Student: The target is a PadR family transcriptional regulator: MKVTHSLALVALAMIQMNQEGDGYIWGYQLTKRSGVRSGVLYPQLDRMLAEGWLEDHWEERAADQKRPARRYYTLTDEGRIELGAVAHRVNTEPRFASMKGVFA

The starting nanobody, numbered sequentially, is: QVQLVESGGGLVQPGGSLRLSCAASGSTPNYLSRGWYRQAPGKQRELVAHINSYGRARYADSVKGRFTISRDNAKNTVYLQMNSLKPEDTAVYYCNERYRHPGAPYEDGDYIEDSWGQGTQVTVSS

Computed backbone of the complex, before any changes:
Amino acid sequence: MKVTHSLALVALAMIQMNQEGDGYIWGYQLTKRSGVRSGVLYPQLDRMLAEGWLEDHWEERAADQKRPARRYYTLTDEGRIELGAVAHRVNTEPRFASMKGVFA
Amino acid sequence: QVQLVESGGGLVQPGGSLRLSCAASGSTPNYLSRGWYRQAPGKQRELVAHINSYGRARYADSVKGRFTISRDNAKNTVYLQMNSLKPEDTAVYYCNERYRHPGAPYEDGDYIEDSWGQGTQVTVSS
């Protein structure tokens, strides 16, 4: 998978989110953490699903829940390896120099 | 908007096999995943297997190694091959499709909806 600017931003956000919490990655939080808008984010997530980097999951609906269930994601073992490789390229390639402070 | 038509249920002896089919008709542009849930009497409906639009499958722990989900995109059909069947597999099996909710706001996450088939009875008994 090519490491585009948007993929790099999403990957860094995912790594942070995976380290900070229960490992559940929500698309809404990714838009905020990465700065990547939904119209670009969700195609990137679809590619990660296709590559086997993510698994998708759904909220359980309570019997009285009015809102629809939401999809969330978890990293696979392959995904952790591949996102680590993306992060390494971000840290070493000059074209990503502006990103190093985004997730701090 | 999509209709799901199940087939392949029936009565089988323990250790036997069945193959369920679920043909989808109509169009679902927001399609995410398709598969099978089951519900035994007095129990909650539970996931059996799902395969997403990219071909990755998921299985309940209780069926891993015995059941295999597959799909035929040309026929718009998913299959559940059930081997080494046990009495505890007795249930109504429901085909399910999950798709992104049309008009859901992008800001509030990835809302989904479900479509369900009518269900097909699988009975494992001597």
């Amino acid at each position: 998978m090519k490491v585009t600017h948007s993929l790099a931003l999403v990957a860094l956000a995912m790594i942070q989110m995976n380290q900070e919490g229960d490992g559940y990655i929500w698309g809404y939080q990714l838009t905020k953490r990465s700065g990547v808008r939904s119209g670009v984010l969700y195609p990137q997530l679809d590619r990660m699903l296709a590559e086997g980097w993510l698994e998708d999951h759904w909220e359980e609906r309570a019997a009285d829940q009015k809102r629809p269930a939401r999809r969330y994601y978890t990293l696979t073992d392959e995904g952790r390896i591949e996102l680590g490789a993306v992060a390494h390229r971000v840290n070493t390639e000059p074209r990503f120099a502006s990103m190093k402070g985004v997730f701090a | 908007q999509v209709q799901l038509v199940e087939s392949g249920g029936g009565l089988v002896q323990p250790g036997g096999s069945l193959r369920l089919s679920c043909a989808a008709s109509g169009s679902t542009p927001n399609y995410l995943s398709r598969g099978w849930y089951r519900q035994a009497p007095g129990k909650q409906r539970e996931l059996v297997a799902h395969i997403n639009s990219y071909g990755r499958a998921r299985y309940a722990d209780s069926v891993k190694g015995r059941f295999t989900i597959s799909r035929d995109n040309a026929k718009n059909t998913v299959y559940l091959q059930m081997n080494s069947l046990k009495p505890e597999d007795t249930a109504v099996y429901y085909c399910n499709e999950r798709y992104r909710h049309p008009g859901a706001p992008y800001e509030d996450g990835d809302y989904i909806e479900d479509s369900w088939g009518q269900g097909t009875q699988v009975t494992v008994s001597s």

Tutor: Every structure and every gain, loss or tie here is a computational estimate, not a measurement.

Student: The binder's Y111, in CDR3, rests against target P68 and R70. Does Y111->N improve binding?

Tutor: No, predicted binding is worse. The candidate cannot be placed reliably, but asparagine probably covers that target loop less well than an aromatic ring.

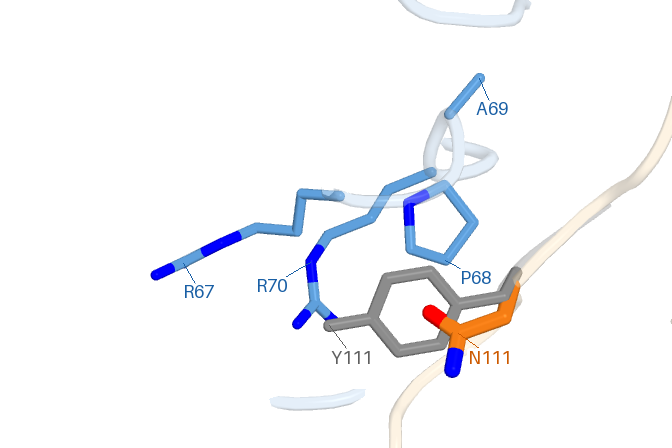
Y111->N near target P68 and R70, with the old side chain gray, the new one orange and the target blue. The close-ups each come from a single predicted structure, whose polar contacts are dashed; a bond that most other predictions lack is treated as absent in the text.

Student: Binder L32 touches target R71, Y54 touches target L49 and A50, and D110 has a salt bridge to target R71. Are L32->F, Y54->D, D110->S and Y111->N together better or worse than the incumbent?

Tutor: Worse, by prediction, with an uncertain pose. Serine cannot form that salt bridge, though any of the substitutions could contribute.

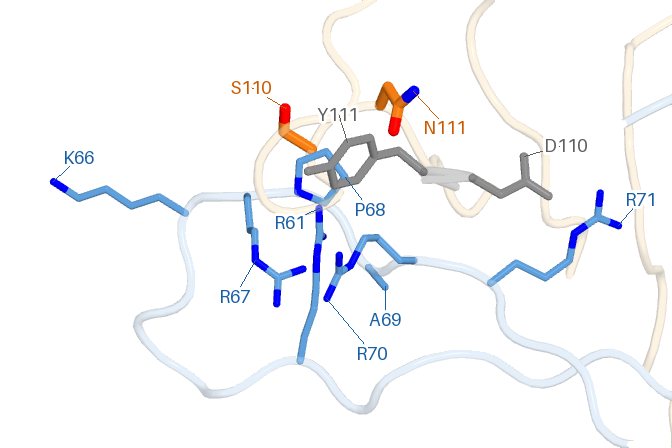
D110->S and Y111->N, overlaid on the earlier pose, near target P68, R70 and R71.

Student: Binder S33 and R98 meet target W58, while Y106 meets target S38 and Y42. Do L32->V, S33->R, R98->A and Y106->L enhance binding?

Tutor: No, they sharply reduce predicted binding. No dependable pose emerges; disturbing both patches at once may be too much.

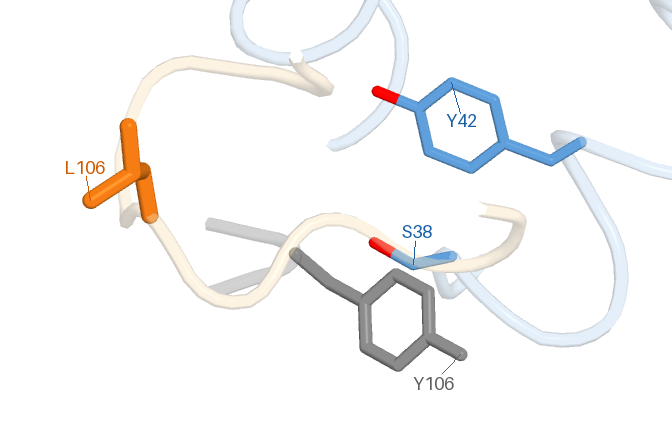
Y106->L, overlaid on the earlier pose, near target S38 and Y42.

Student: Binder I112 touches target W58 and hydrogen-bonds to target A69, backbone to backbone. Do L32->R, R98->L, Y106->E and I112->V make a poorer binder?

Tutor: Yes, a poorer one is predicted, with its placement unresolved. Arginine at 32 might repel target R71, but no substitution is isolated.

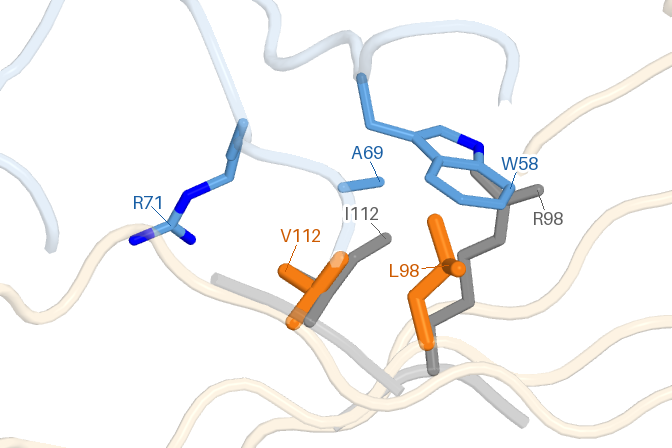
I112->V and R98->L near target W58, A69 and R71.

Student: Binder R56, in CDR2, lies against target G52. Would R56->F bind less well?

Tutor: Yes, less well in the model. The pose is unclear, but a flexible, charged side chain may suit this spot better than a rigid ring.

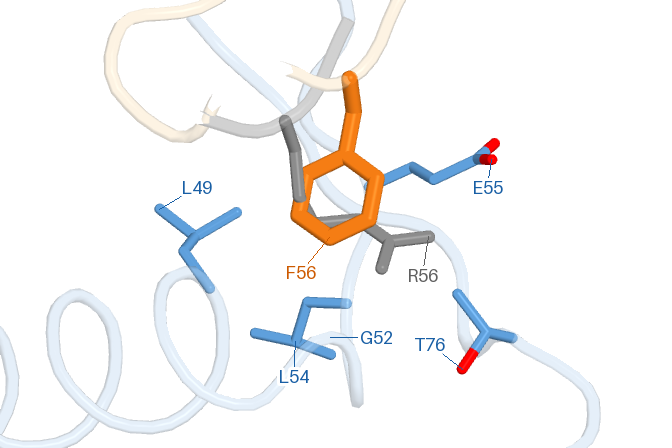
R56->F near target G52 and E55.

Student: Binder G109 only grazes target Y28, Y42 and R70. Does G109->D improve binding?

Tutor: No, predicted binding stays about the same. The aspartate merely brushes target Y42, apparently finding no partner for its charge.

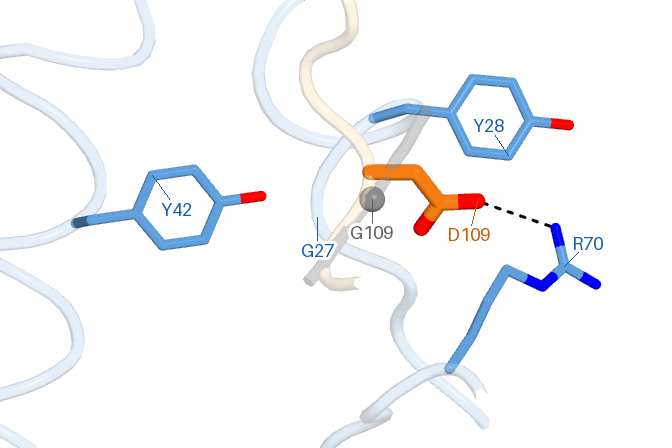
G109->D near target Y28, Y42 and R70.

Student: Binder D108 skims target Y28 and R70. Is D108->E, with S33->R, Y54->R and I112->G, better or worse?

Tutor: Worse than the incumbent, the prediction says, without a trustworthy pose. Glycine leaves no side chain against target W58, one of several possible causes.

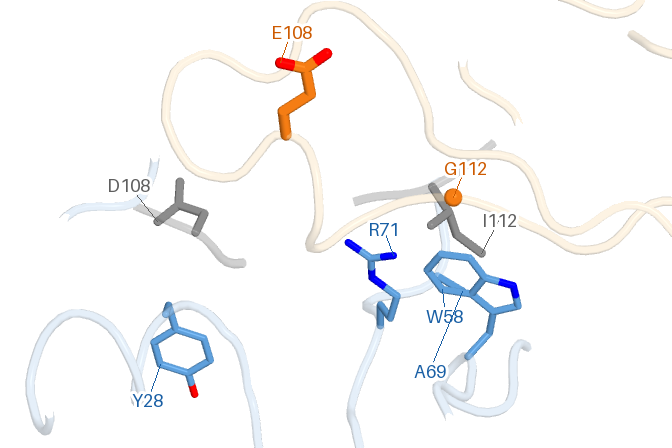
I112->G and D108->E near target Y28, W58 and A69.

Student: Does Y54->D alone, replacing the ring against target L49 and A50, enhance binding?

Tutor: No, it reduces computed binding. The geometry is uncertain, but a small, charged side chain probably suits that nonpolar helical patch poorly.

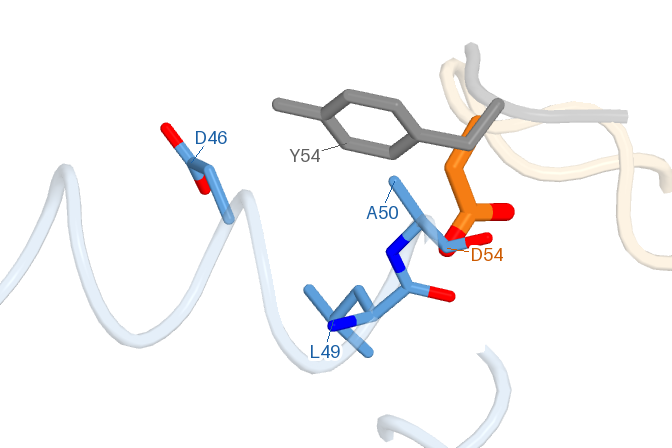
Y54->D, overlaid on the earlier pose, near target D46, L49 and A50.

Student: Binder R100 sits near the like-charged target R71, and E113 skims target R61 and P68. Do Y54->F, R100->H, D108->T and E113->V make a poorer binder?

Tutor: Yes, poorer by prediction, with no settled pose. Keeping a ring at 54 and easing the repulsion sound helpful, so the earlier contacts do not explain this.

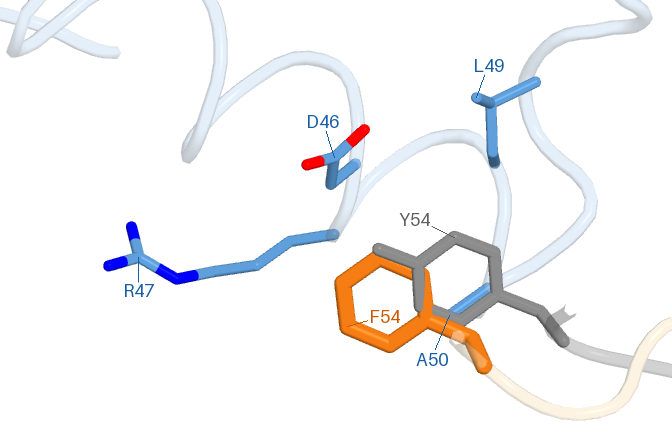
Y54->F near target L49 and A50.

Student: Would E113->D alone, shortening that acid near target R61, bind less well?

Tutor: No, it is expected to bind about as well. It gains a salt bridge to target R61, and binder D110 adds contacts with target G27 and Y73. Exposed salt bridges often barely repay the cost of shedding water.

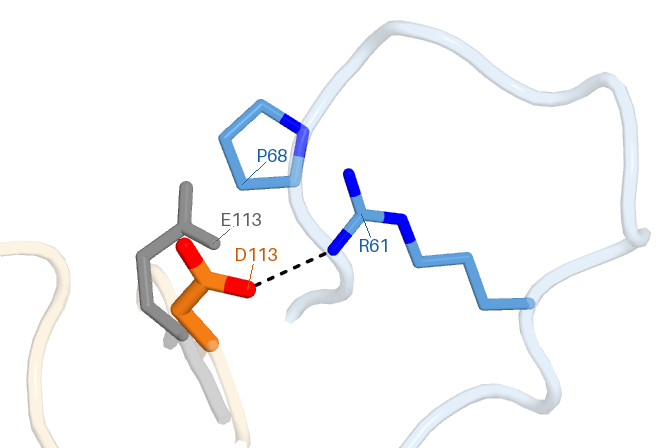
E113->D near target R61 and P68.

Student: Does D108->G, removing the other acid that skims the target, improve binding?

Tutor: No, modelled binding hardly changes. Glycine makes no lasting contact, suggesting that the aspartate contributes little in this design.

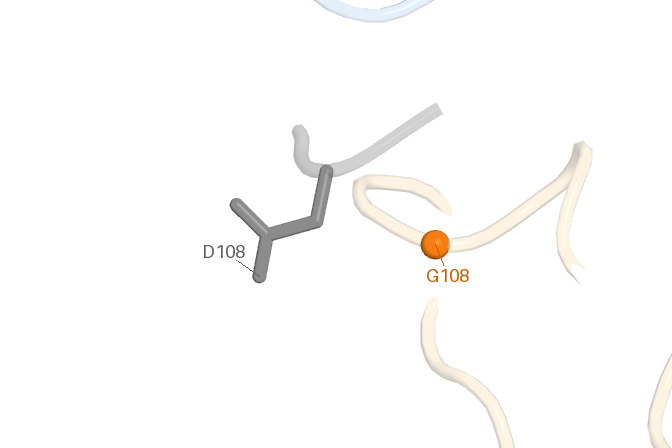
D108->G, with the old binder overlaid on the new pose.

Student: Binder E107 grazes target Y28. Is E107->D, with L32->I, Y111->S and E113->G, better or worse?

Tutor: Neither; the prediction is about the same. Binder S111 keeps target P68 but loses R70, while binder I32 and H50 reach target W58. Such gains may offset the missing ring, so tyrosine is not indispensable in every setting. The starting design remains the incumbent.

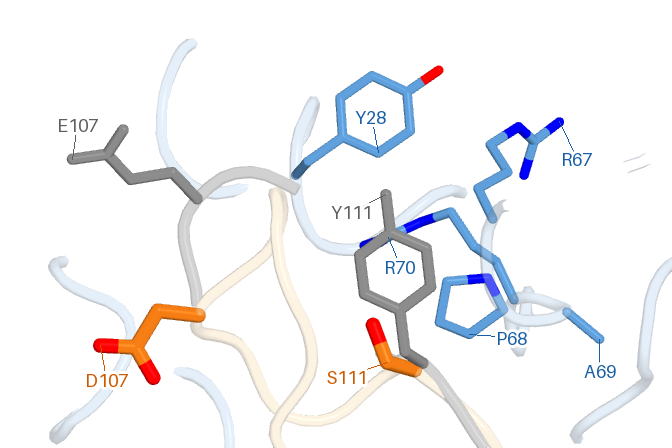
Y111->S and E107->D near target Y28, P68 and R70.

Student: Besides its salt bridge, binder D110 pairs with the backbone of target R71 and hydrogen-bonds to target Y73. Do D108->G, G109->Q, D110->R and Y111->K enhance binding?

Tutor: No, predicted binding falls steeply, and no reliable pose remains. This acidic stretch turns positive beside target R70 and R71, so repulsion is plausible, though individual effects are inseparable.

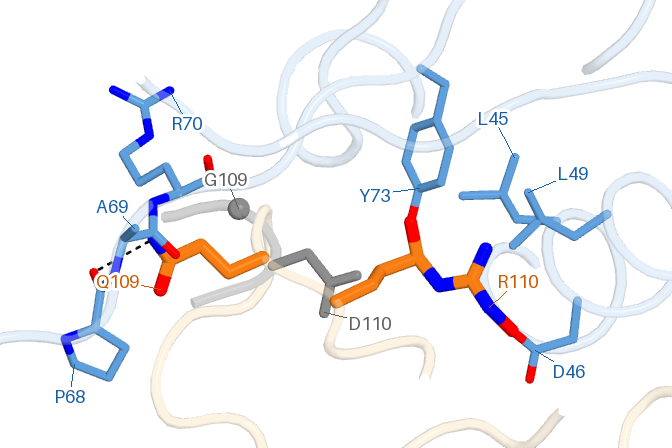
D110->R and G109->Q near target D46, R70 and Y73.

Student: Does Y111->D, putting an acid where the ring meets target P68 and R70, make a poorer binder?

Tutor: Yes, poorer in the model, with doubtful placement. As with asparagine, lost ring contact may be the cost, and opposite charge evidently does not make up for it.

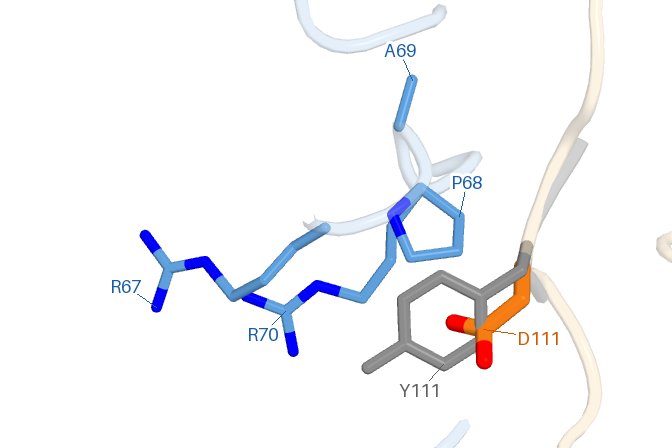
Y111->D near target P68 and R70.

Student: Would I112->W, enlarging the side chain against target W58 and A69, bind less well?

Tutor: No, it is predicted to bind better and becomes the incumbent. Tryptophan keeps the backbone pairing, adds a hydrogen bond to target A69 and reaches target R61 and R70. Binder L32 also meets target W58, and D108 forms a salt bridge with target R70. Broader coverage probably helps.

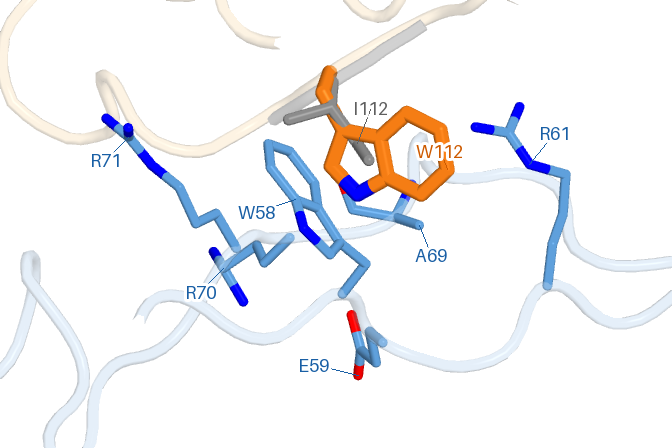
I112->W near target W58, R61, A69 and R70.

Student: Binder R98 leans on target W58. Does R98->K improve on this incumbent?

Tutor: Yes, predicted binding goes up, and the substitution is kept. Lysine still touches target W58, while binder W112 now meets target R71. The slimmer side chain may let its neighbors settle more closely.

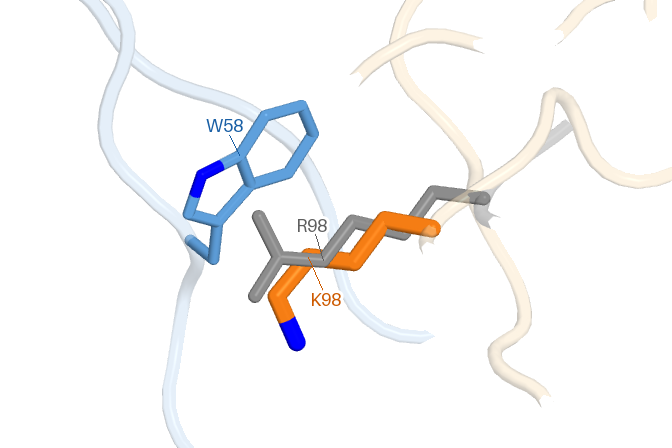
R98->K beside target W58.

Student: Binder S53 has no lasting contact, H101 touches target P68, G109 grazes target Y42 and R71, and W112 spans target W58 and A69 through R71. Are S53->Q, H101->Y, G109->Y and W112->V better or worse?

Tutor: Better by prediction, and all are carried forward. Binder Y109 lies against target Y42, and Y106 gains contact with target S38, G39 and Y42. V112 retains target W58 and the A69 backbone pairing, while Q53 and Y101 make no stable contact. Aromatic contact around target Y42 may outweigh losing the tryptophan, but no substitution earns separate credit.

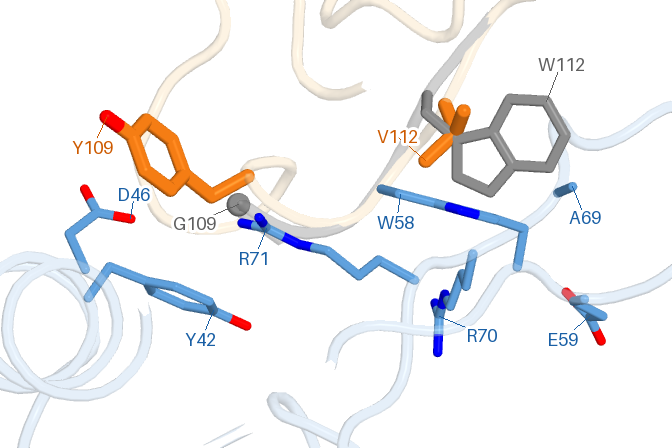
W112->V and G109->Y near target Y42, W58 and A69.

Student: Binder N52 hydrogen-bonds to target D56. Does N52->D enhance binding?

Tutor: No, it greatly reduces predicted binding. The hydrogen bond gives way to neighboring negative charges, and their repulsion probably outweighs the new hydrogen bonds from binder Y54 and R56 to the target backbone.

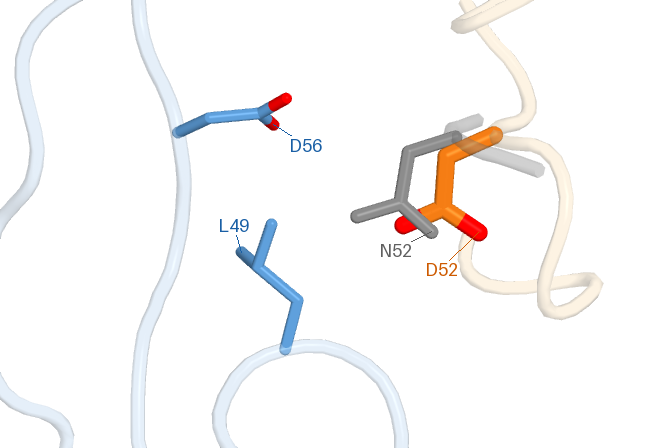
N52->D near target L49 and D56.

Student: Which design is best overall?

Tutor: The one carrying S53->Q, R98->K, H101->Y, G109->Y and I112->V. It is predicted to bind far better than the start, with moderate confidence in its interface.

Its sequence is: QVQLVESGGGLVQPGGSLRLSCAASGSTPNYLSRGWYRQAPGKQRELVAHINQYGRARYADSVKGRFTISRDNAKNTVYLQMNSLKPEDTAVYYCNEKYRYPGAPYEDYDYVEDSWGQGTQVTVSS

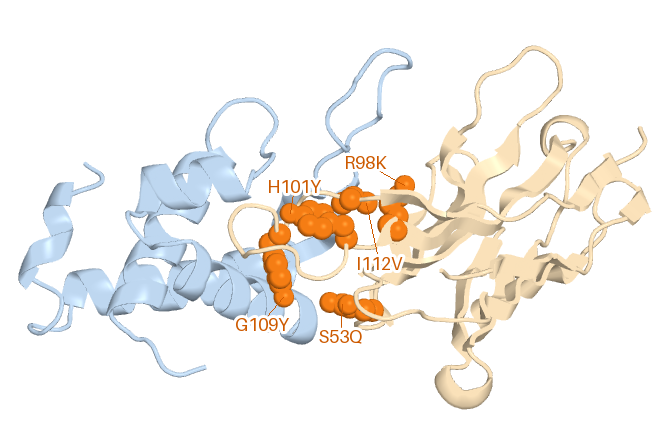
The final complex, with the target pale blue, the binder pale orange and changed side chains as orange spheres.

Student: What does this target want from a binder?

Tutor: The predictions favor CDR3 backbone pairing with target A69 and R71, with an acid at binder 110 engaging target R71 and Y73. They favor surrounding target W58 with binder L32, S33, lysine at 98 and a hydrophobic residue at 112, which need not be large. Tyrosines at binder 106 and 109 cover target Y42 in the best design, and Y111 covers target P68 and R70. In CDR2, they favor Y54 against target L49 and A50, arginine at 56, and a neutral hydrogen-bonding residue at 52.

They disfavor aspartate at binder 52 or 54, phenylalanine at 56, lone changes of Y111 to asparagine or aspartate and, less certainly, positive charge at 110 and 111. Adjusting peripheral acids at 108 and 113 makes little predicted difference.